The target is an HPr-rel-A system PqqD family protein: MDNNQSKQGQSVALPKADVLMRLALSDSGFVFDPVTGNSFTVNGSGLAILRRLQQQGSDLAGTVASLCEEFDVEAMAAERDVIEFANLLRNAFK

The starting antibody Fv, with each chain numbered sequentially: VH: QVQLQESGPGLVKPSQTLSLTCSFSGFSLSTSQMGVGWIRQPSGKGLEWLAYIQSFDLMLYNPSLKSRLTISKDTSKNQVSLKITSVTAADTAVYFCARIYENYFDYWGQGTLVTVSS VL: DIQMTQSTSSLSASVGDRVTITCRASQRIDKYLAWYQQKPGKAVKLLIYYASSLQSGVPSRFSGSGSGTDYTLTISSLQQEDFATYFCQQALQTPFTFGQGTKLEIK

The predicted pose of the binder on its target:
């Protein structure tokens, strides 16, 4: 990838809510998709974001608000992390 | 300037654990969308993806080898490691590490040959 | 797993020729496809991503096309330095899988 992001900036597609809702999450950070049979692991931050994405129906604003309510984090930092994590999920589960 | 380089043992005996290290520069695995993956190529054969690791310690493994693979990172050293347990002759290959971005491997190391032989 | 097939294992062409290398996926991959160039003793090089996007630093004589399951890499005017093996890769889902490679030999 040539890192050509100069014109796109902020166009991030969150994972579909039905894809998120089918994922089985464990407290250890193990994630399983029973439809595809795929699995992966994430750390505590990734698990927290993933749970809130599930709870909020893959809504960016709701997810950020929920993270800020439960954790002592700034909204802009949380939003940046959610967007980055959502991109990783979208690439892992298309 | 993005660069990656593999290092490995060259020769490993059957049933032992193969350990590989990818040292890289020009990018970081901290909170970026960039990751590092491992791909191998047996002599005269095609490429096989093994695993990758990205931010949030998101780790995925090729299911065909999953129980034998462990990928890890040391962010402070800009290193990613791969271990393959219980090796056999079928694990003889050139091993590459590569940066992954958006599921594409945009920069590769030159590869390191690992031979499994008694 | 998505199987990627490059039906041609080797082909020969002359400098200046237009060369087309093909790749077929066992299921639709929605343009999530990359092309790589491998030369002996050198790092593998990404040429094309997302079926048709040219990686920075890659000569414009390289282009990609295709959709669904069928994809092509085209070299519009073959140069001597293009002697290499070319691999496709599906980027839709893990495990990422590669075609077997097409070795391009220059006459």
């Amino acid at each position: 990838m040539d890192n050509n992001q100069s014109k796109q900036g902020q166009s991030v597609a969150l994972p579909k809510a039905d894809v998120l809702m089918r994922l089985a999450l464990s407290d250890s950070g193990f994630v399983f998709d029973p439809v595809t049979g795929n699995s992966f692991t994430v750390n505590g931050s990734g698990l927290a974001i993933l749970r809130r994405l599930q709870q909020q129906g893959s809504d960016l604003a709701g997810t950020v608000a929920s993270l800020c309510e439960e954790f002592d984090v700034e909204a802009m930092a949380a939003e940046r992390d959610v967007i980055e994590f959502a991109n990783l999920l979208r690439n892992a589960f298309k | 300037q993005v660069q990656l380089q593999e290092s490995g043992p060259g020769l490993v005996k059957p049933s032992q654990t193969l350990s590989l290290t990818c040292s890289f520069s020009g990018f970081s695995l901290s909170t970026s969308q960039m990751g590092v993956g491992w791909i191998r190529q047996p002599s005269g054969k095609g490429l096989e993806w093994l695993a990758y690791i990205q931010s949030f310690d998101l780790m995925l493994y090729n299911p065909s080898l999953k129980s034998r693979l462990t990928i890890s990172k040391d962010t402070s050293k800009n290193q990613v490691s791969l271990k393959i347990t219980s090796v056999t002759a079928a694990d003889t290959a050139v091993y590459f590490c590569a940066r992954i971005y958006e599921n594409y491997f945009d920069y590769w190391g030159q590869g390191t040959l690992v031979t499994v032989s008694s | 797993d998505i199987q990627m097939t490059q039906s041609t294992s080797s082909l020969s062409a002359s400098v200046g020729d237009r060369v087309t290398i093909t790749c077929r996926a066992s299921q639709r991959i929605d343009k999530y496809l990359a092309w790589y160039q491998q030369k002996p003793g050198k790092a593998v090089k990404l040429l094309i991503y997302y079926a048709s996007s040219l990686q920075s630093g890659v000569p414009s004589r390289f282009s990609g096309s295709g959709s669904g399951t069928d994809y092509t890499l085209t070299i519009s005017s073959l140069q001597q330095e293009d002697f290499a093996t070319y691999f496709c890769q599906q980027a839709l889902q893990t495990p990422f899988t590669f075609g077997q490679g097409t070795k391009l030999e220059i006459k």

All structures and binding effects here are computed predictions, not measurements.

Round 1 makes light Y49F at a framework tyrosine that rests against target Met1. Predicted affinity stays about the same, and the starting design remains the current lead. The phenylalanine touches target Met1 and Asn4, suggesting that the hydroxyl is dispensable.

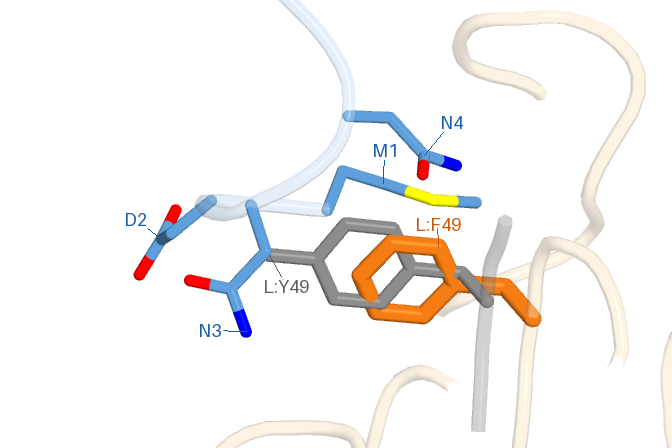
Light Y49F beside target Met1 to Asn4, with the old side chain gray, the new one orange and the target blue. The close-ups each come from a single predicted structure, whose polar contacts are dashed; the discussion ignores those that don't recur across predictions.

Round 2 tries heavy M34L + N103F. Heavy Met34 has no stable target contact, while heavy Asn103 hydrogen-bonds to the backbone of target Asn91. Engagement will likely be severely impaired, and no reliable pose emerges. A phenyl ring cannot supply that bond, though either substitution could be responsible.

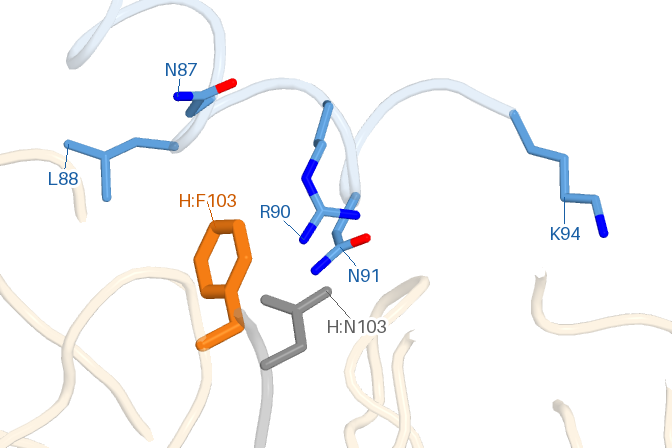
Heavy N103F near target Asn87, Leu88 and Asn91.

Round 3 tests heavy L58W + light Q93N. Heavy Leu58, in CDR-H2, lies against target Phe40, Val42 and Leu88; light Gln93 has no lasting partner. With both installed, the Fv is predicted to be a superior binder and becomes the current lead. The tryptophan also reaches target Phe85, Leu89 and Ala92, while light Asn93 stays unengaged. Fuller coverage of this hydrophobic patch between strand and helix is a plausible reason, but neither substitution is tested alone.

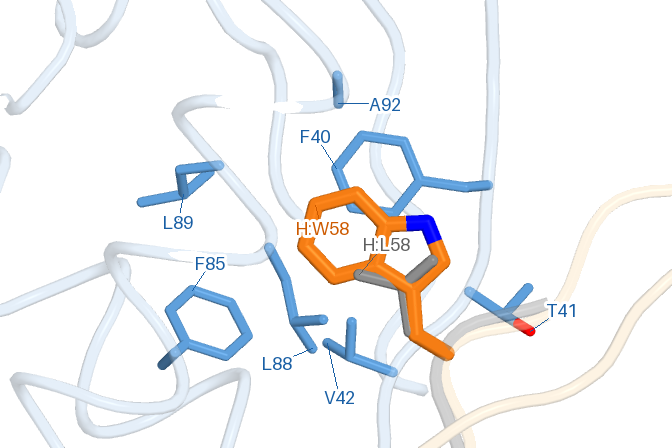
Heavy L58W among target Phe40, Val42, Phe85 and Leu88.

Round 4 applies heavy W58F + L60S to that tryptophan and to a leucine touching target Phe40. The Fv becomes a tighter binder in the model, and both substitutions carry forward. Heavy Phe58 holds the same patch except for target Leu89, and heavy Ser60 still meets target Phe40. A smaller ring with a smaller neighbor may fit more comfortably.

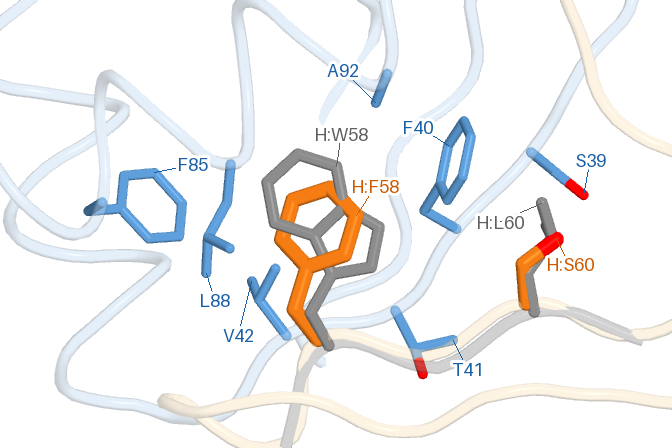
Heavy W58F + L60S beside target Phe40, Val42 and Leu88.

Round 5 makes heavy F58I alone, replacing the ring that contacts target Phe40, Val42, Phe85, Leu88 and Ala92. The predicted effect on binding is strongly detrimental. Isoleucine misses target Ala92, and heavy Asn103 loses its bond to target Asn91. Together with the earlier replacement of leucine, this suggests that a flat aromatic ring suits the patch better than a branched aliphatic chain.

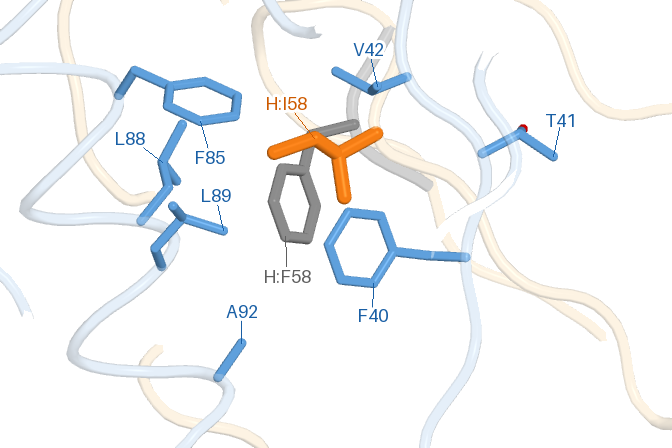
Heavy F58I among target Phe40, Phe85, Leu88 and Ala92.

Round 6 introduces heavy F56K + D57Y. Heavy Phe56 shares a backbone hydrogen bond with target Asn43 and nestles among target Ser45, Gly46, Ile49, Asp81, Glu84 and Phe85; heavy Asp57 leans on target Asn43. Predicted affinity goes down sharply, with no dependable pose. Burying a lysine charge between these helices may be costly, although the tyrosine could also contribute.

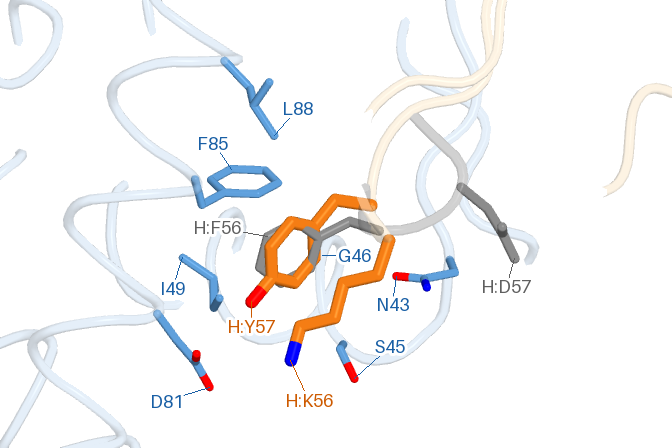
Heavy F56K + D57Y near target Asn43, Ile49, Asp81 and Phe85.

Round 7 makes light P95H at a CDR-L3 proline with no persistent target contact. Engagement is expected to be enhanced, and this variant becomes the current lead. The histidine lies against target Asn38, bonds to it through its own backbone, and also bonds to the backbone of target Ser39. Nearby, light Leu92, Asn93 and Thr94 gain contacts, although heavy Phe58 gives up target Phe85 and Ala92. Replacing proline supplies a backbone NH and relaxes the loop, probably helping it settle along the target strand.

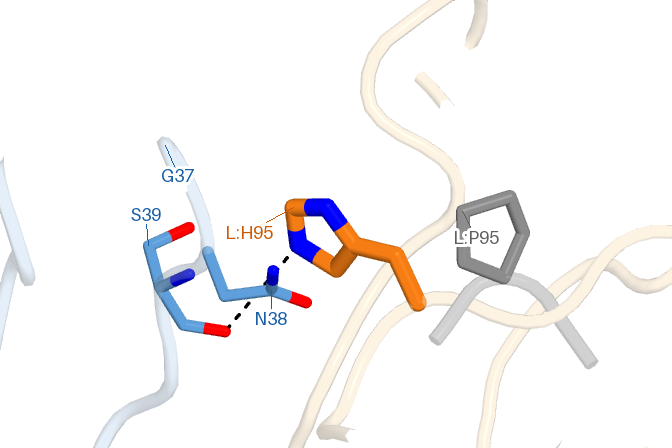
Light P95H beside target Gly37, Asn38 and Ser39.

Round 8 tests heavy Q33T + light N93D. Heavy Gln33, in CDR-H1, touches target Asn87 and Leu88 and hydrogen-bonds to target Asn91; light Asn93 meets target Asn38. The variant is predicted to be an inferior binder. The aspartate bonds to target Asn38, but light Thr94 loses its bonds there, and heavy Thr33 holds no steady contact. Threonine may be too short to reach the helix.

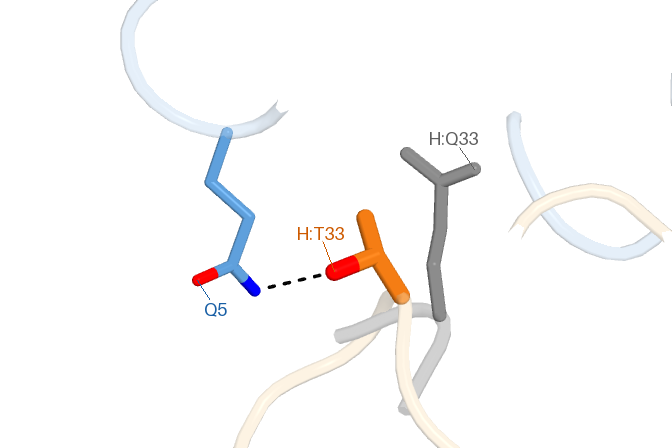
Heavy Q33T with target Gln5, the old binder overlaid on the new pose.

Round 9 tries heavy N103L + light H95Q, replacing residues that bond to the target backbone at Asn91 and Ser39, respectively. The Fv becomes a much weaker binder in the model. Leucine touches target Asn91 without bonding, and glutamine only grazes target Asn38 and Ser39. Losing polar anchors on both chains probably explains the drop.

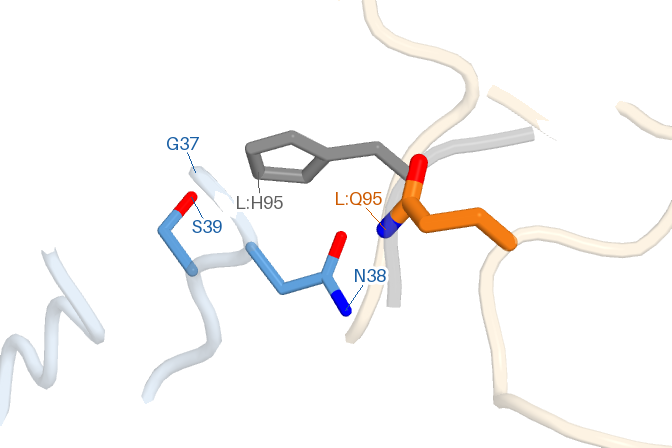
Light H95Q beside target Gly37, Asn38 and Ser39.

Round 10 makes heavy Q33I + E102S. The glutamine spans target Asn87, Leu88 and Asn91, while the glutamate just brushes target Asn91. The computed effect on binding is detrimental. Serine gains hydrogen bonds to target Asn91 and Lys94, but isoleucine retains only target Asn87. As with threonine, a shorter, branched side chain seems a poor replacement for glutamine, though the pairing leaves this uncertain.

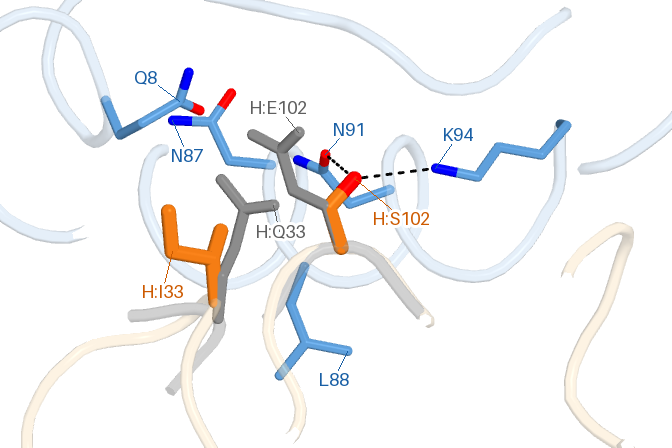
Heavy Q33I + E102S near target Asn87, Asn91 and Lys94, the old binder overlaid on the new pose.

Round 11 introduces heavy F56W + S60N. The phenylalanine sits between the target helices, and the serine now scarcely reaches target Ser39 and Phe40. Predicted affinity falls steeply. Yet tryptophan keeps the old contacts and adds target Leu88, while asparagine bonds to the backbone of target Ser39. These local contacts do not explain the result; losses at heavy Asn103 and light Leu92 and Asn93 hint that added bulk disturbs the fit elsewhere.

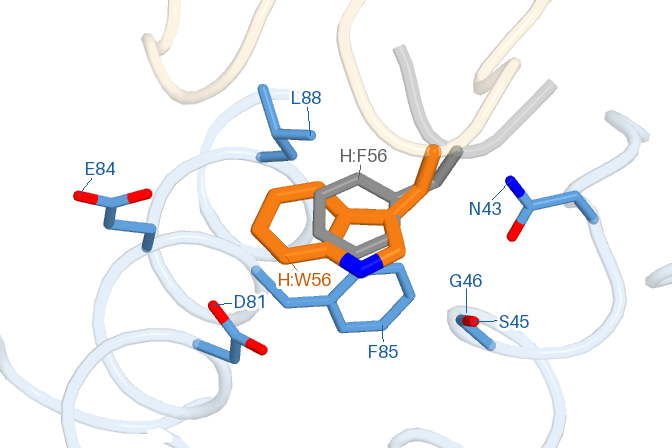
Heavy F56W among target Asn43, Gly46, Phe85 and Leu88.

Round 12 tests heavy N103Q + light Y32Q. The asparagine bonds to target Asn91, and the tyrosine lies along target Lys94. Engagement will likely be roughly preserved, and the current lead stands. Each glutamine touches its predecessor's partner, though the hydrogen bond is gone. New target contacts from light Asn93 and Thr94 may compensate.

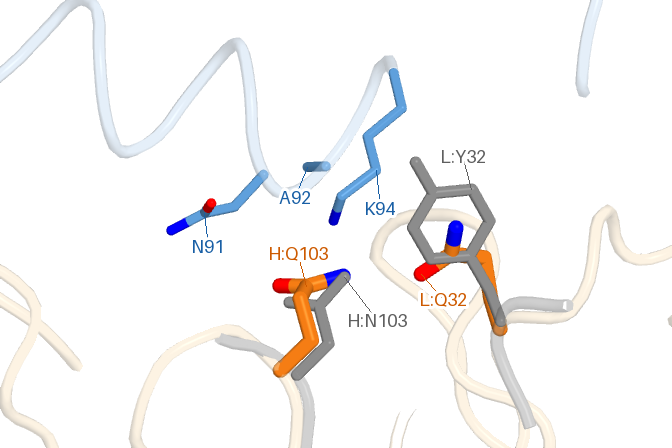
Heavy N103Q + light Y32Q near target Asn91, Ala92 and Lys94.

Round 13 tries heavy S55F + light H95P. The serine skims target Leu88, while the histidine engages target Asn38 and Ser39. With these installed, the Fv is expected to be a poorer binder. Phenylalanine reaches target Glu84, but the restored proline makes neither of the histidine's hydrogen bonds, a likely cost given round 7.

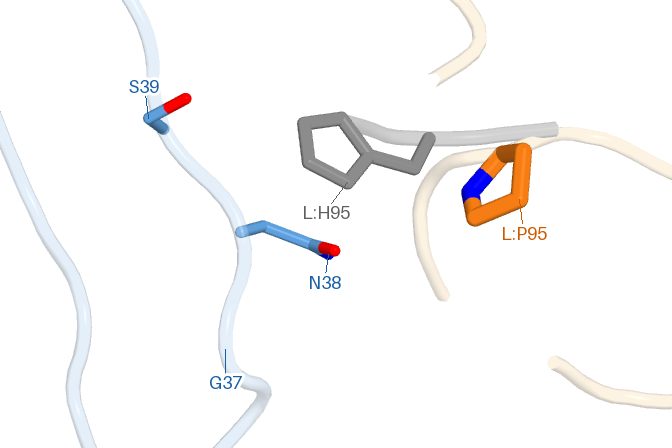
Light H95P beside target Gly37, Asn38 and Ser39.

Round 14 makes heavy S55A + light N93I, at the serine bordering target Leu88 and the asparagine resting on target Asn38. The modeled Fv becomes a far weaker binder. Both new side chains make only glancing contact, and heavy Gln33 loses its packing against target Asn87 and Leu88. Isoleucine may suit its polar surroundings poorly, but the size of the drop is not clearly explained.

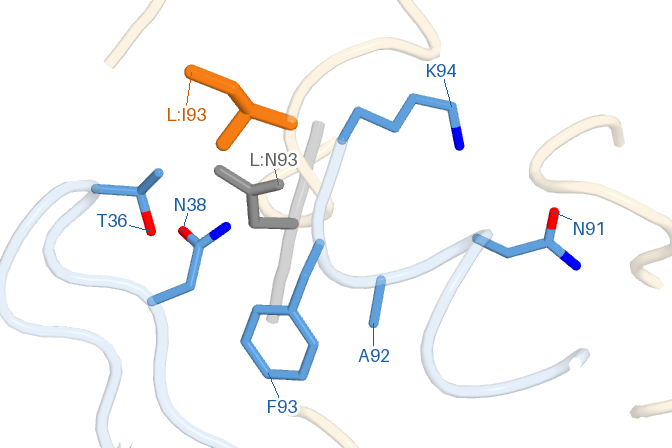
Light N93I near target Thr36, Asn38 and Ala92.

Round 15 introduces light Y32R + L92Q. Both original residues lie against target Lys94, and the leucine's backbone also bonds to it. The predicted effect on binding is unfavorable. Arginine hardly meets the lysine, and glutamine keeps contact without the bond. Repulsion between positive charges may contribute, as may poorer packing along the lysine's hydrocarbon stem.

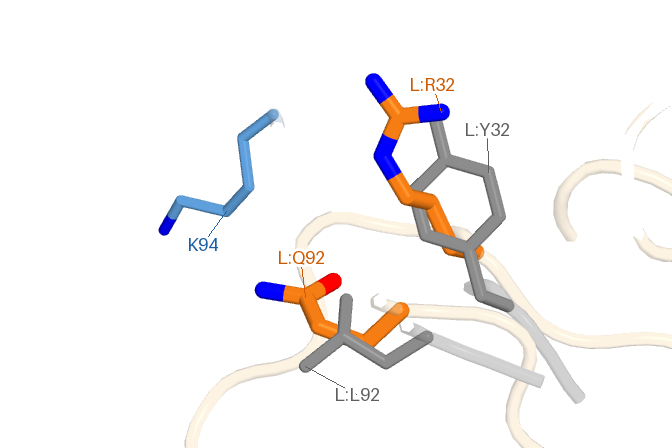
Light Y32R + L92Q around target Lys94.

Round 16 tests heavy F56Y + light H95Q, changing the ring between the target helices and the histidine on target Asn38 and Ser39. Predicted affinity goes down. Tyrosine bonds to the backbone of target Asp81 but loses target Glu84, and glutamine again makes little contact with the strand. The missing histidine bonds may be responsible, so tyrosine's own effect remains unresolved.

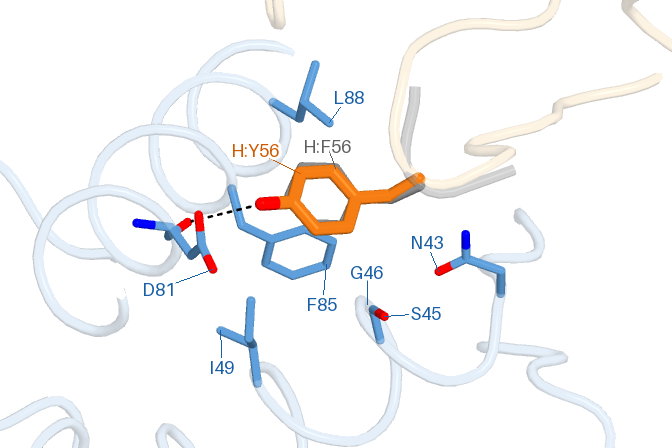
Heavy F56Y among target Asn43, Ile49, Asp81 and Phe85.

Round 17 makes heavy S60K at the serine on the fringe of target Ser39 and Phe40. Engagement is expected to be impaired. Lysine hydrogen-bonds to target Asn38, but the pose shifts, and heavy Gln33 and light Leu92 and Asn93 lose contacts. Accommodating the long side chain apparently costs more than its bond returns.

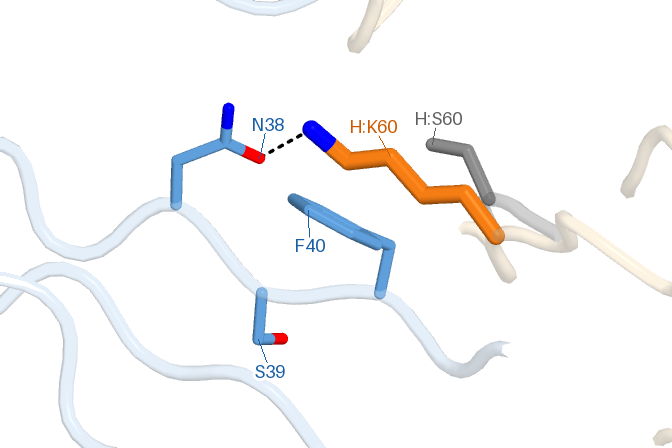
Heavy S60K near target Asn38, Ser39 and Phe40, the old binder overlaid on the new pose.

Round 18 tries heavy D57M + light Y32Q, at residues touching target Asn43 and Lys94, respectively. The variant is predicted to be a far inferior binder and has no trustworthy pose. Because light Y32Q is tolerated in the round 12 pairing, suspicion falls on losing heavy Asp57, which may help shape the CDR-H2 turn.

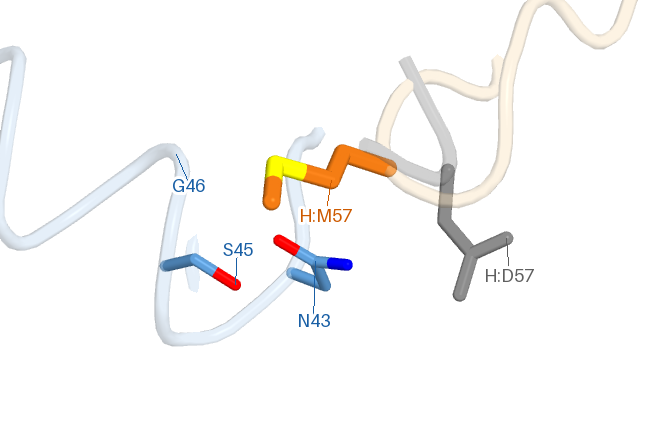
Heavy D57M near target Asn43, Ser45 and Gly46, the variant overlaid on the earlier design's pose.

The best design comes from round 7, carries heavy L58F + L60S and light Q93N + P95H, and is predicted to bind far better than the start, in a confidently modeled pose: VH: QVQLQESGPGLVKPSQTLSLTCSFSGFSLSTSQMGVGWIRQPSGKGLEWLAYIQSFDFMSYNPSLKSRLTISKDTSKNQVSLKITSVTAADTAVYFCARIYENYFDYWGQGTLVTVSS VL: DIQMTQSTSSLSASVGDRVTITCRASQRIDKYLAWYQQKPGKAVKLLIYYASSLQSGVPSRFSGSGSGTDYTLTISSLQQEDFATYFCQQALNTHFTFGQGTKLEIK

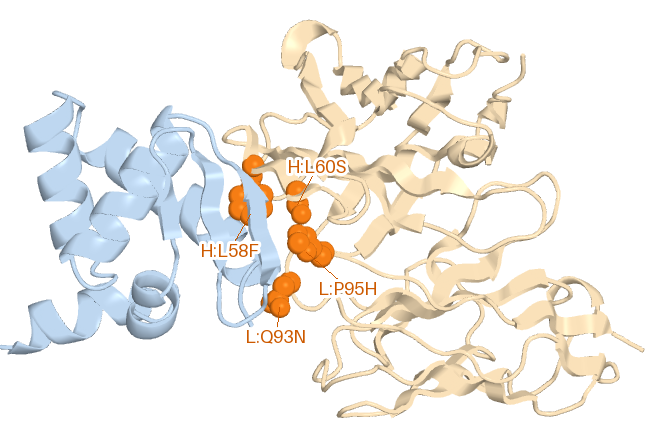
The whole final complex, with the target pale blue, the binder pale orange and side chains that differ from the start as orange spheres.

The predictions favor an aromatic core in CDR-H2, with heavy Phe56 between the target helices and heavy Phe58 on target Phe40, Val42 and Leu88. Backbone hydrogen bonds from heavy Phe56 and Met59 to target Asn43 and Thr41 align this loop, which fares best with aspartate at heavy 57 and a small serine at heavy 60.

Around that core they favor polar anchors: light His95, with Asn93 and Thr94 of the same loop, along target Asn38 and Ser39, and heavy Gln33 and an amide at heavy 103 facing target Asn91. Light Tyr32 and Leu92 give target Lys94 uncharged surfaces to lie against.

Single substitutions argue against isoleucine at heavy 58, lysine at heavy 60 and proline at light 95. Paired ones warn, less conclusively, against charge or extra bulk at heavy 56, shorter branched residues at heavy 33, hydrophobic replacements at heavy 57, heavy 103 or light 93, and positive charge beside target Lys94. An added local contact tends not to improve predicted binding when it loosens the polar anchors elsewhere.